The starting design is an antibody Fv that sits across strands and loops of GTP cyclohydrolase 1 feedback regulatory protein from Pancrustacea. All structures and effects described here come from a prediction model and may not reflect real binding.

Target sequence: MPYIVVKGNLTPREEGRNHWLVSVSGLKGQDREQLARFNALGQTDNYTVLFPQHPCVILSALEVLGFQVVTSCPGVPEDSDSYVWTLKKELPPPPDDLDDSDSS

Starting design: VH: EVKLVESGGGLVQPGGSLKLSCAASGITFSSYYMSWVRQTPEKRLEWVAYINKDGSEKYYPDTVKGRFTISRDNAKNSLYLQMSSLRSEDTAMYYCARLEVYPFYGKTPDVWGAGTTVTVSS VL: DIQMTQSPSSLSASLGGKVTITCKASQDIGVNLAWYQHKPGKGPRLLIQYIKLLEPDIPSRFTGSGSGRDYSFSISNLEPEDIAIYYCLQNKEGFTFGGGTQLEIK

This is the structural model for those sequences.
Amino acid sequence: MPYIVVKGNLTPREEGRNHWLVSVSGLKGQDREQLARFNALGQTDNYTVLFPQHPCVILSALEVLGFQVVTSCPGVPEDSDSYVWTLKKELPPPPDDLDDSDSS
Amino acid sequence: EVKLVESGGGLVQPGGSLKLSCAASGITFSSYYMSWVRQTPEKRLEWVAYINKDGSEKYYPDTVKGRFTISRDNAKNSLYLQMSSLRSEDTAMYYCARLEVYPFYGKTPDVWGAGTTVTVSS
Amino acid sequence: DIQMTQSPSSLSASLGGKVTITCKASQDIGVNLAWYQHKPGKGPRLLIQYIKLLEPDIPSRFTGSGSGRDYSFSISNLEPEDIAIYYCLQNKEGFTFGGGTQLEIK
Repeated sequence: MPYIVVKGNLTPREEGRNHWLVSVSGLKGQDREQLARFNALGQTDNYTVLFPQHPCVILSALEVLGFQVVTSCPGVPEDSDSYVWTLKKELPPPPDDLDDSDSS
Repeated sequence: EVKLVESGGGLVQPGGSLKLSCAASGITFSSYYMSWVRQTPEKRLEWVAYINKDGSEKYYPDTVKGRFTISRDNAKNSLYLQMSSLRSEDTAMYYCARLEVYPFYGKTPDVWGAGTTVTVSS
Repeated sequence: DIQMTQSPSSLSASLGGKVTITCKASQDIGVNLAWYQHKPGKGPRLLIQYIKLLEPDIPSRFTGSGSGRDYSFSISNLEPEDIAIYYCLQNKEGFTFGGGTQLEIK
């Protein structure tokens, strides 16, 4: 599936504290491994990994992996500083019968 | 700089009532969920109640539901716990605690007061 | 309801040593695990949340790890100020503290 969901907060905690948590749901093996450098805290479930990073750091890394933000919406009503982002990985064009490596 | 100071503890007989107070300073009090947690004589920590920012939602475990009421007065930067129908098992040190909320990922008691002692004894 | 089983209930170790405390949840709590230090006459102090995320001003000799239902907390290079009761907390559904571990240093 090419879709993933990112959830996080934009308002920092009080000064001198860890300010951000962001989760990424739906990443598959190779793409998940590419985010290892961001110090994953753990999994919240089988699909979701939590990072102690600003959402923009994670969203930018996902753009490098080929994901684009499709939409965003506010998270929980009592916390106006939380957001959900839906991203889609742009699939390569359908492979034709002839691989480009064959035409070299 | 965040400071939470509990008061109102004391000795009370079973069936009695007591109201605890917590004065907060060094924070924008109305921006935080607040809670009460107690430590029993056996040194166990037990959640007692928590309340949302404007006081419209209040939460209790079954052990105290119907007997304890959490409330807040944001104009006075104060949190309260009204306890009634007290039992010997309610004997504990009661702590006021601020809850840090991360969206989607829960609430964590991050700043605590030094506590106030409630003793329920005949 | 989520139960938290913390062990051991007490332990004793030498200055400069290392200790490890464990908590086991009755069900999967994912990342929703925190650790507290509690000294007499003071309120509990939050040390670690989300398994291993250190709170500000907490020394790196305090560490956390774990996943699923099984979690560990370690203190290395023990100092006299580390004498305290330590608690885990699950905050996935409500709040449940572990039973506590009294640390003594000899």

Numbering runs sequentially along each chain. In CDR-H3, heavy-chain Y102, F104 and Y105 lie against the target's strands, near L21, V84 and L50 respectively. Light-chain CDR-L1 and CDR-L2 cover the neighbouring stretch from target L41 to T44, while salt bridges engage target loop residues R13, E14 and R17.

## Step 1: Light-chain position 55

Swap in E to Y at light-chain position 55, in CDR-L2, and the binder is predicted to bind much like the starting design. The salt bridge to target R17 disappears, and the tyrosine only grazes that loop. New contacts elsewhere, including a hydrogen bond from heavy-chain Y32 to target R17, may compensate. The substitution is not kept.

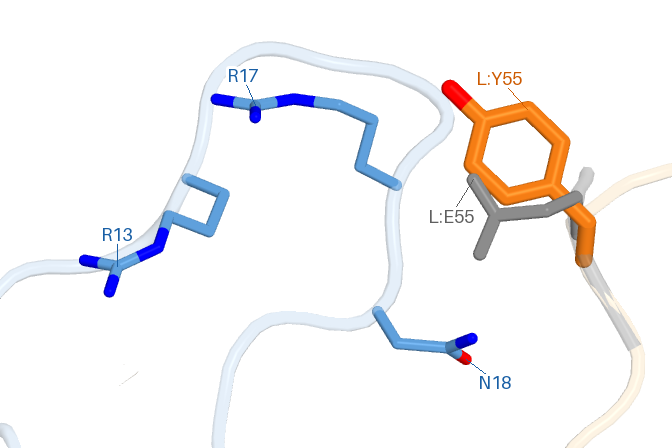
Light-chain E to Y at position 55 near target R13, R17 and N18, with the old side chain gray, the new one orange and target residues blue. Dashes in these pictures mark polar contacts in a single prediction; the text follows the consensus of the predictions, so the two can differ.

## Step 2: Heavy-chain positions 100, 102 and 103

Per the model, combining heavy-chain E to D at position 100, Y to N at 102 and P to S at 103 probably impairs recognition of the target. The aspartate pairs with target R13 and R17, but the smaller asparagine gives up packing on R13 and L21. The serine trades proline's packing for a backbone hydrogen bond to target D79. Lost packing may outweigh these polar gains, and the set is dropped.

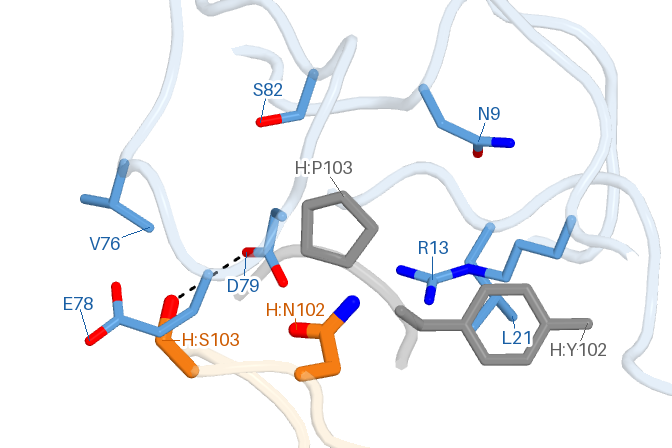
Heavy-chain Y to N at position 102 and P to S at 103, near target R13, L21, D79 and S82.

## Step 3: Light-chain position 52

The variant with K to R at light-chain position 52 is expected to be about as good a binder as the best design so far. Arginine preserves the contacts with target L41 and the A40 backbone. Its extra hydrogen bond to target N39 brings no evident benefit, so lysine stays.

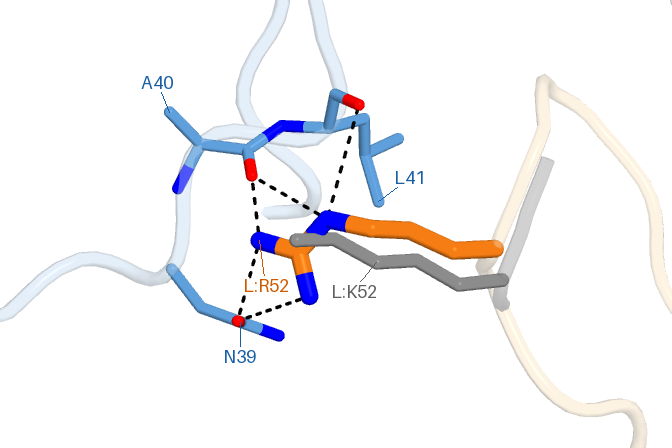
Light-chain K to R at position 52, beside target N39, A40 and L41.

## Step 4: Heavy-chain position 102

Here Y to D at heavy-chain position 102 is examined alone, and it diminishes predicted binding. Tyrosine rests on target R13 and L21, whereas aspartate hardly reaches L21, and neighbouring heavy-chain F104 and Y105 also lose packing. A short, charged group seems a poor replacement for a broad ring, so tyrosine stays.

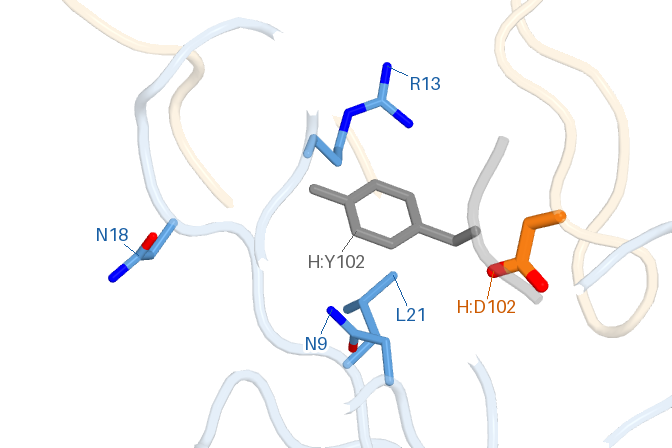
Heavy-chain Y to D at position 102, near target R13 and L21.

## Step 5: Light-chain position 30

G to Q at light-chain position 30, in CDR-L1, probably leaves the binder holding the target more tightly, according to the model. Glycine only brushes target Q43, while glutamine supplies a side chain that packs against T44, which plausibly explains the gain. Contacts also rearrange around target R17, which loses its salt bridge to heavy-chain D110 but is no longer close to the like charge of heavy-chain R98. This becomes the best design so far.

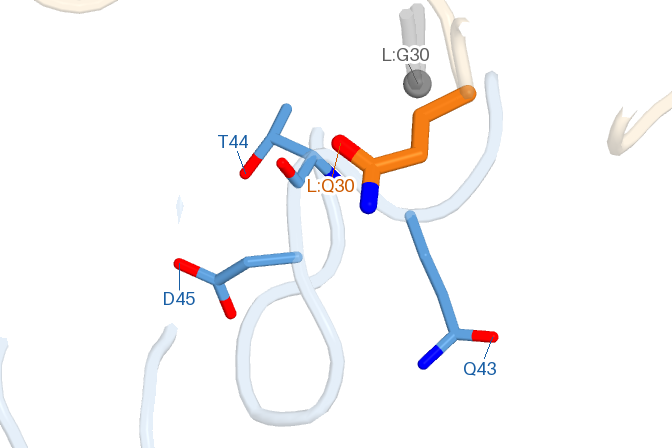
Light-chain G to Q at position 30, beside target Q43, T44 and D45.

## Step 6: Heavy-chain positions 33 and 102, light-chain 53

Together, heavy-chain Y to R at position 33 and Y to H at 102, with light-chain L to F at 53, strongly disfavor predicted binding. Beforehand, heavy-chain Y102 lies against target N9, R17, H19 and L21, and light-chain L53 against H19 and L41. The model cannot place the variant reliably, so contacts cannot explain the result. The set is discarded.

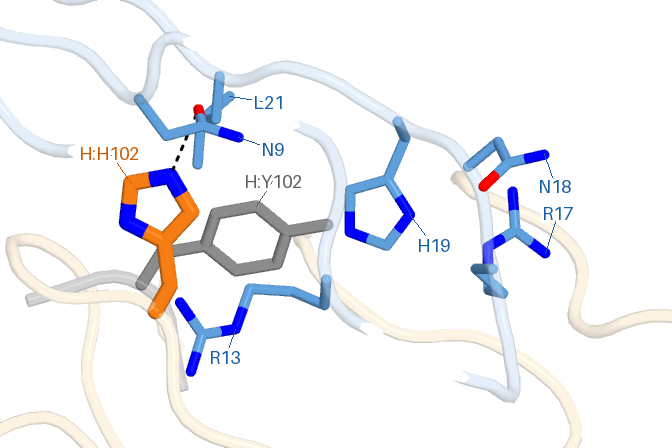
Heavy-chain Y to H at position 102, with target N9, R17, H19 and L21.

## Step 7: Heavy-chain position 105, light-chain 30 and 32

Swap in Y to F at heavy-chain position 105, with light-chain Q to W at 30 and N to F at 32, and the binder ends up stronger in the prediction. Heavy-chain F105 gives up tyrosine's hydrogen bonds but adds packing on target K7 and V22 to that on L21, S23 and L50. Light-chain W30 spreads across target Q43 to N46, and light-chain F32 meets T44, where asparagine had no stable contact. Broader aromatic coverage may be responsible, though this step cannot separate the contributions. All three are carried forward.

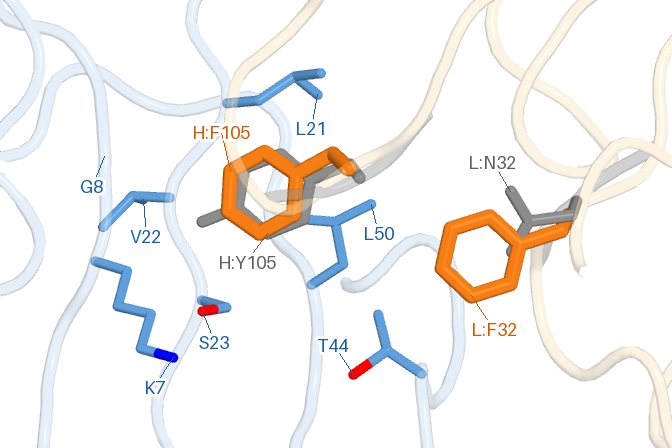
Heavy-chain Y to F at position 105 and light-chain N to F at 32, near target L21, S23, T44 and L50.

## Step 8: Light-chain position 52

Per the model, K to S at light-chain position 52 probably leaves recognition intact. Serine loses the hydrogen bond to target A40 and most contact with L41. Since arginine also made little difference, these contacts appear dispensable. Lysine is retained.

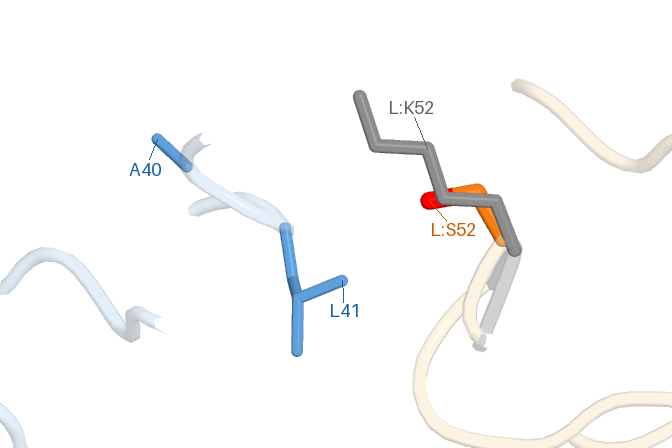
Light-chain K to S at position 52, beside target A40 and L41.

## Step 9: Heavy-chain positions 102 and 105, light-chain 30

The variant with heavy-chain Y to D at position 102 and F to Y at 105, plus light-chain W to R at 30, is predicted to be a worse binder than the best design so far. Arginine still reaches target D45 and N46. However, aspartate loses the hold on target R17 and H19, and the new tyrosine has no lasting contact. This loosening of CDR-H3 may explain the decline, and none is kept.

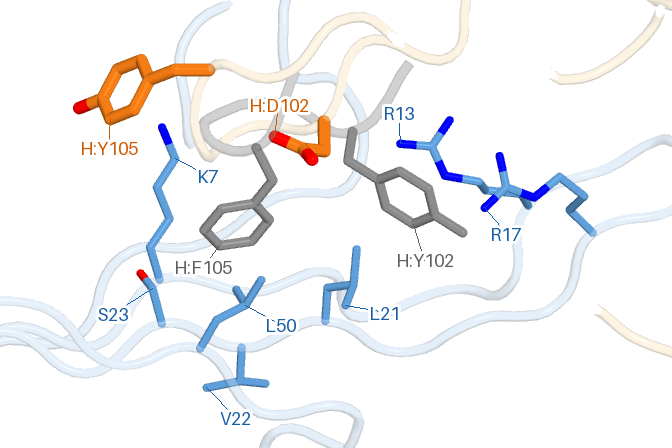
Heavy-chain F to Y at position 105 and Y to D at 102, near target R17, L21, S23 and L50.

## Step 10: Light-chain position 50

Here Y to F at light-chain position 50, in CDR-L2, is examined, and predicted binding is essentially unaffected. Both rings pack against target L21, L41 and L50, suggesting that this nonpolar patch has little use for the hydroxyl. Tyrosine stays.

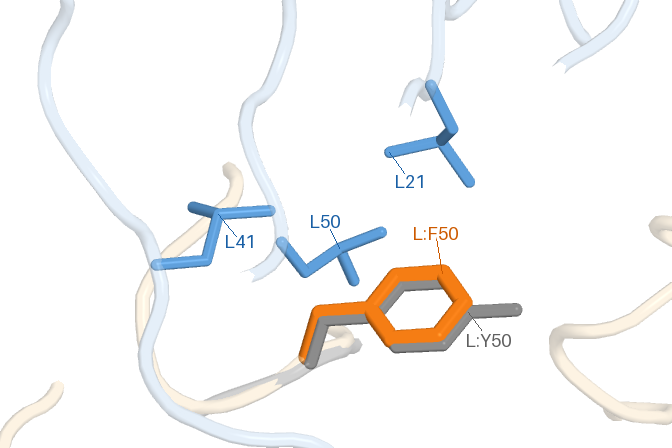
Light-chain Y to F at position 50, against target L21, L41 and L50.

## Step 11: Light-chain position 30

W to I at light-chain position 30 probably leaves the binder holding the target far less tightly in the model. Isoleucine keeps target Q43 and T44 but falls short of D45 and N46, and CDR-H1 loses contact with target E15. This isolated substitution suggests that tryptophan's broad, flat surface matters more than hydrophobicity alone. Tryptophan stays.

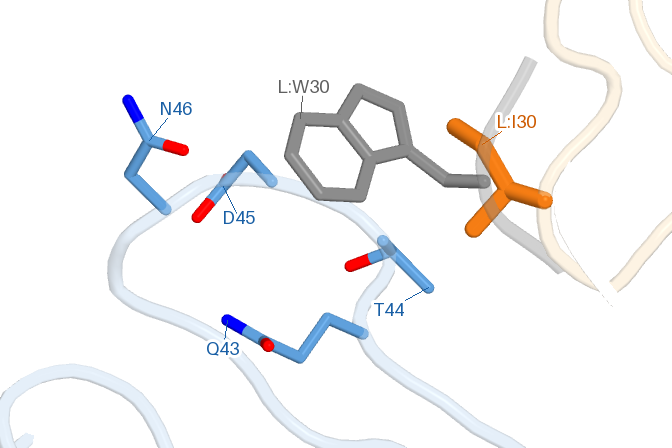
Light-chain W to I at position 30, along target Q43, T44, D45 and N46.

## Step 12: Heavy-chain position 33

Y to K at heavy-chain position 33, within CDR-H1, disfavors predicted binding. Tyrosine now hydrogen-bonds to target E78. Lysine could in principle pair with that acid, yet forms no persistent contact, perhaps because its flexible chain positions the donor less well. The substitution is dropped.

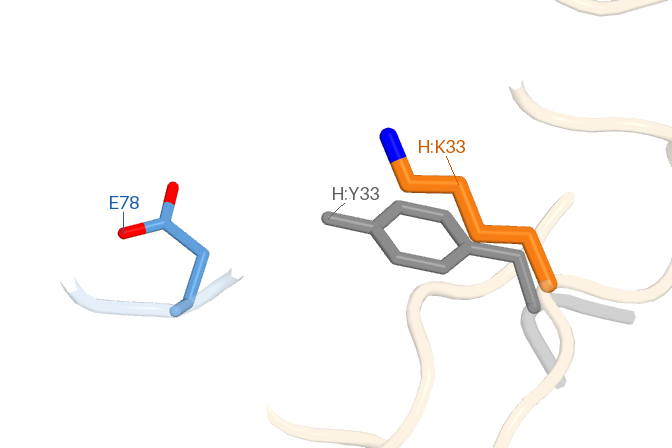
Heavy-chain Y to K at position 33, near target E78.

## Step 13: Heavy-chain positions 26 and 102, light-chain 50

Swap in heavy-chain G to K at position 26 and Y to D at 102, with light-chain Y to D at 50, and the binder is predicted to be much weaker. The lysine finds no partner, and the binder shifts on the target. Heavy-chain D102 gains a salt bridge to target R13, but both aspartates surrender ring packing around L21, a likely cost. The set is discarded.

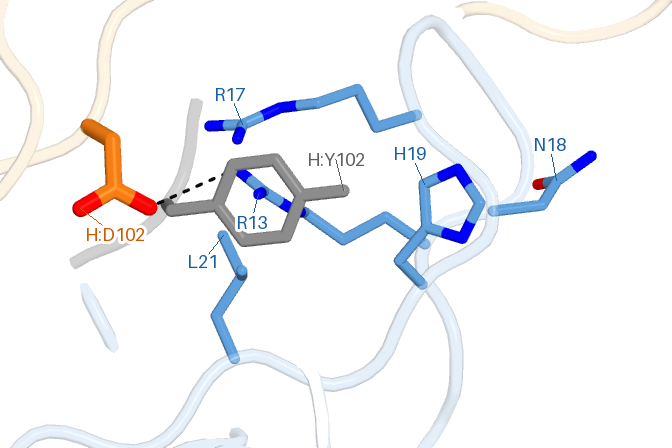
Heavy-chain Y to D at position 102, among target R13, R17, H19 and L21.

## Step 14: Heavy-chain positions 26, 27 and 32

Per the model, heavy-chain G to L at position 26, I to P at 27 and Y to L at 32 together probably leave recognition intact. CDR-H1 largely releases target E15, losing both packing and a backbone hydrogen bond, so this loop contact seems to contribute little. The substitutions are not adopted.

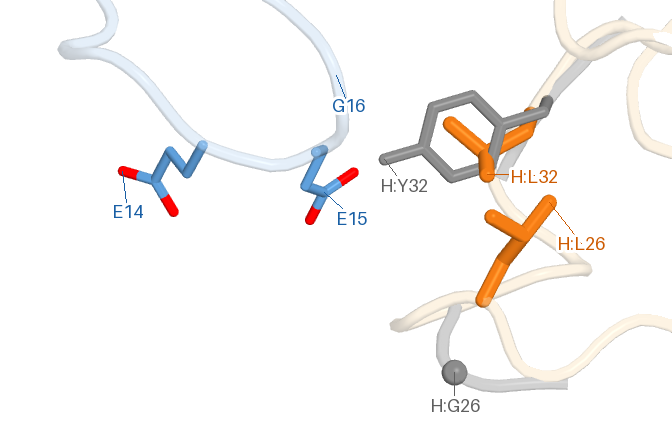
Heavy-chain Y to L at position 32 and G to L at 26, near target E14, E15 and G16.

## Step 15: Heavy-chain position 105

The variant with F to L at heavy-chain position 105 is expected to bind about as well as the best design so far. Leucine lets go of target K7, V22 and S23 but keeps L21 and L50, while heavy-chain F104 repacks onto target G8 and L21. Nonpolar contact seems sufficient here without a ring. Phenylalanine is retained.

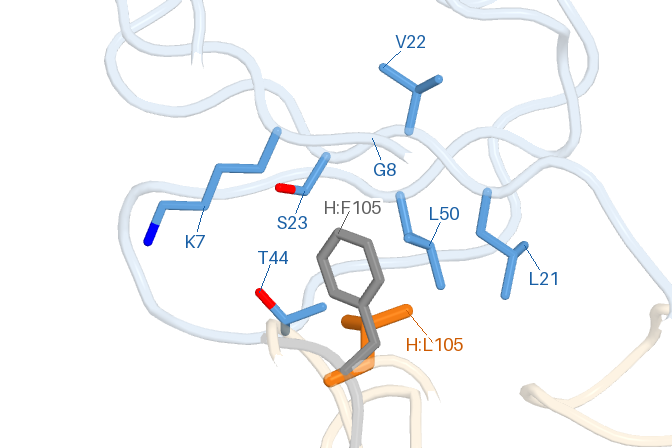
Heavy-chain F to L at position 105, near target K7, L21, S23 and L50.

## Step 16: Heavy-chain positions 31 and 103, light-chain 32

Here heavy-chain S to A at position 31 and P to M at 103 are examined with light-chain F to Y at 32, and predicted binding is diminished. Alanine loses only glancing contact, tyrosine keeps target T44, and methionine extends to target K7, G8 and L21. These contacts do not readily explain the decline, although losing proline's rigidity could unsettle CDR-H3. None is kept.

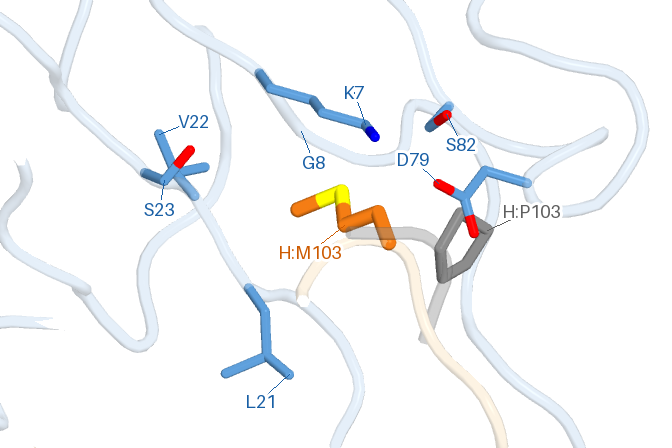
Heavy-chain P to M at position 103, near target K7, L21, D79 and S82.

## Step 17: Heavy-chain positions 100 and 105, light-chain 30

Heavy-chain E to D at position 100 and F to Y at 105, with light-chain W to L at 30, probably leave the modelled binder holding the target less tightly. Aspartate loses an already faint contact, and tyrosine hydrogen-bonds to target S23 but leaves K7, L21 and V22. Leucine, like isoleucine earlier, misses target D45 and N46, which may contribute. The set is dropped.

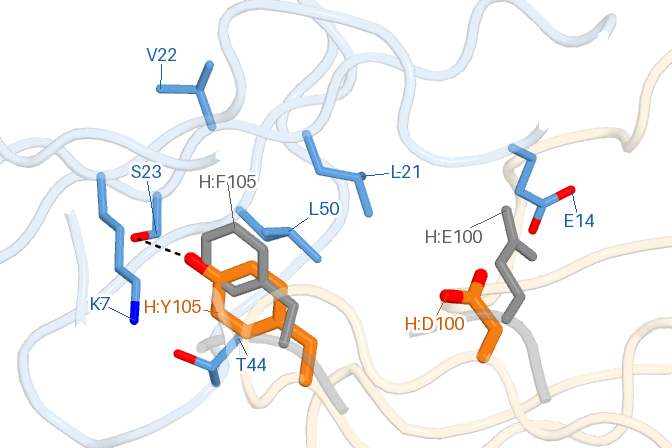
Heavy-chain F to Y at position 105 and E to D at 100, near target E14, L21, S23 and L50.

The best design overall comes from step 7 and carries light-chain W30 and F32 with heavy-chain F105. Its predicted binding is far better than the starting design's, and its interface is modelled with confidence.

Final design: VH: EVKLVESGGGLVQPGGSLKLSCAASGITFSSYYMSWVRQTPEKRLEWVAYINKDGSEKYYPDTVKGRFTISRDNAKNSLYLQMSSLRSEDTAMYYCARLEVYPFFGKTPDVWGAGTTVTVSS VL: DIQMTQSPSSLSASLGGKVTITCKASQDIWVFLAWYQHKPGKGPRLLIQYIKLLEPDIPSRFTGSGSGRDYSFSISNLEPEDIAIYYCLQNKEGFTFGGGTQLEIK

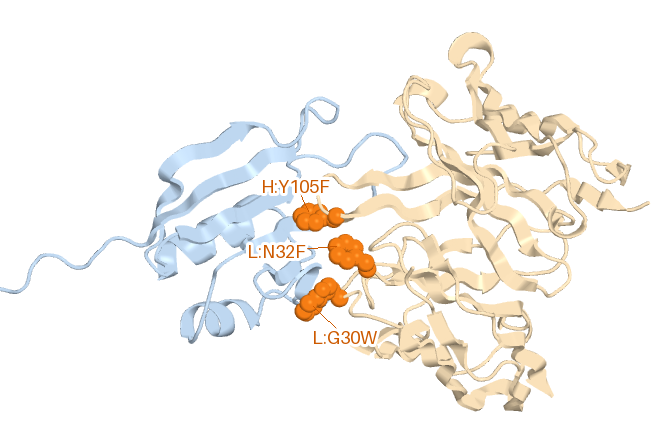
The final complex, with the target pale blue, the binder pale orange and side chains that differ from the start as orange spheres.

For this target, the predictions favor broad packing across the strands, with a large aromatic at light-chain position 30 covering target Q43 to N46. They favor tyrosine at heavy-chain 102 against target H19 and L21, and tyrosine at heavy-chain 33 for a hydrogen bond to target E78. Around target L21 and L50, heavy-chain 105 accepts phenylalanine or leucine, and light-chain 50 accepts tyrosine or phenylalanine. Heavy-chain P103 and F104 and light-chain V31 and F32 complete the packing, though none was changed alone. Light-chain 52 and the contacts with target E15 appear forgiving. The predictions argue against replacing the rings at light-chain 30 or heavy-chain 33 and 102 with smaller or charged side chains, even when an opposite charge lies nearby on the target.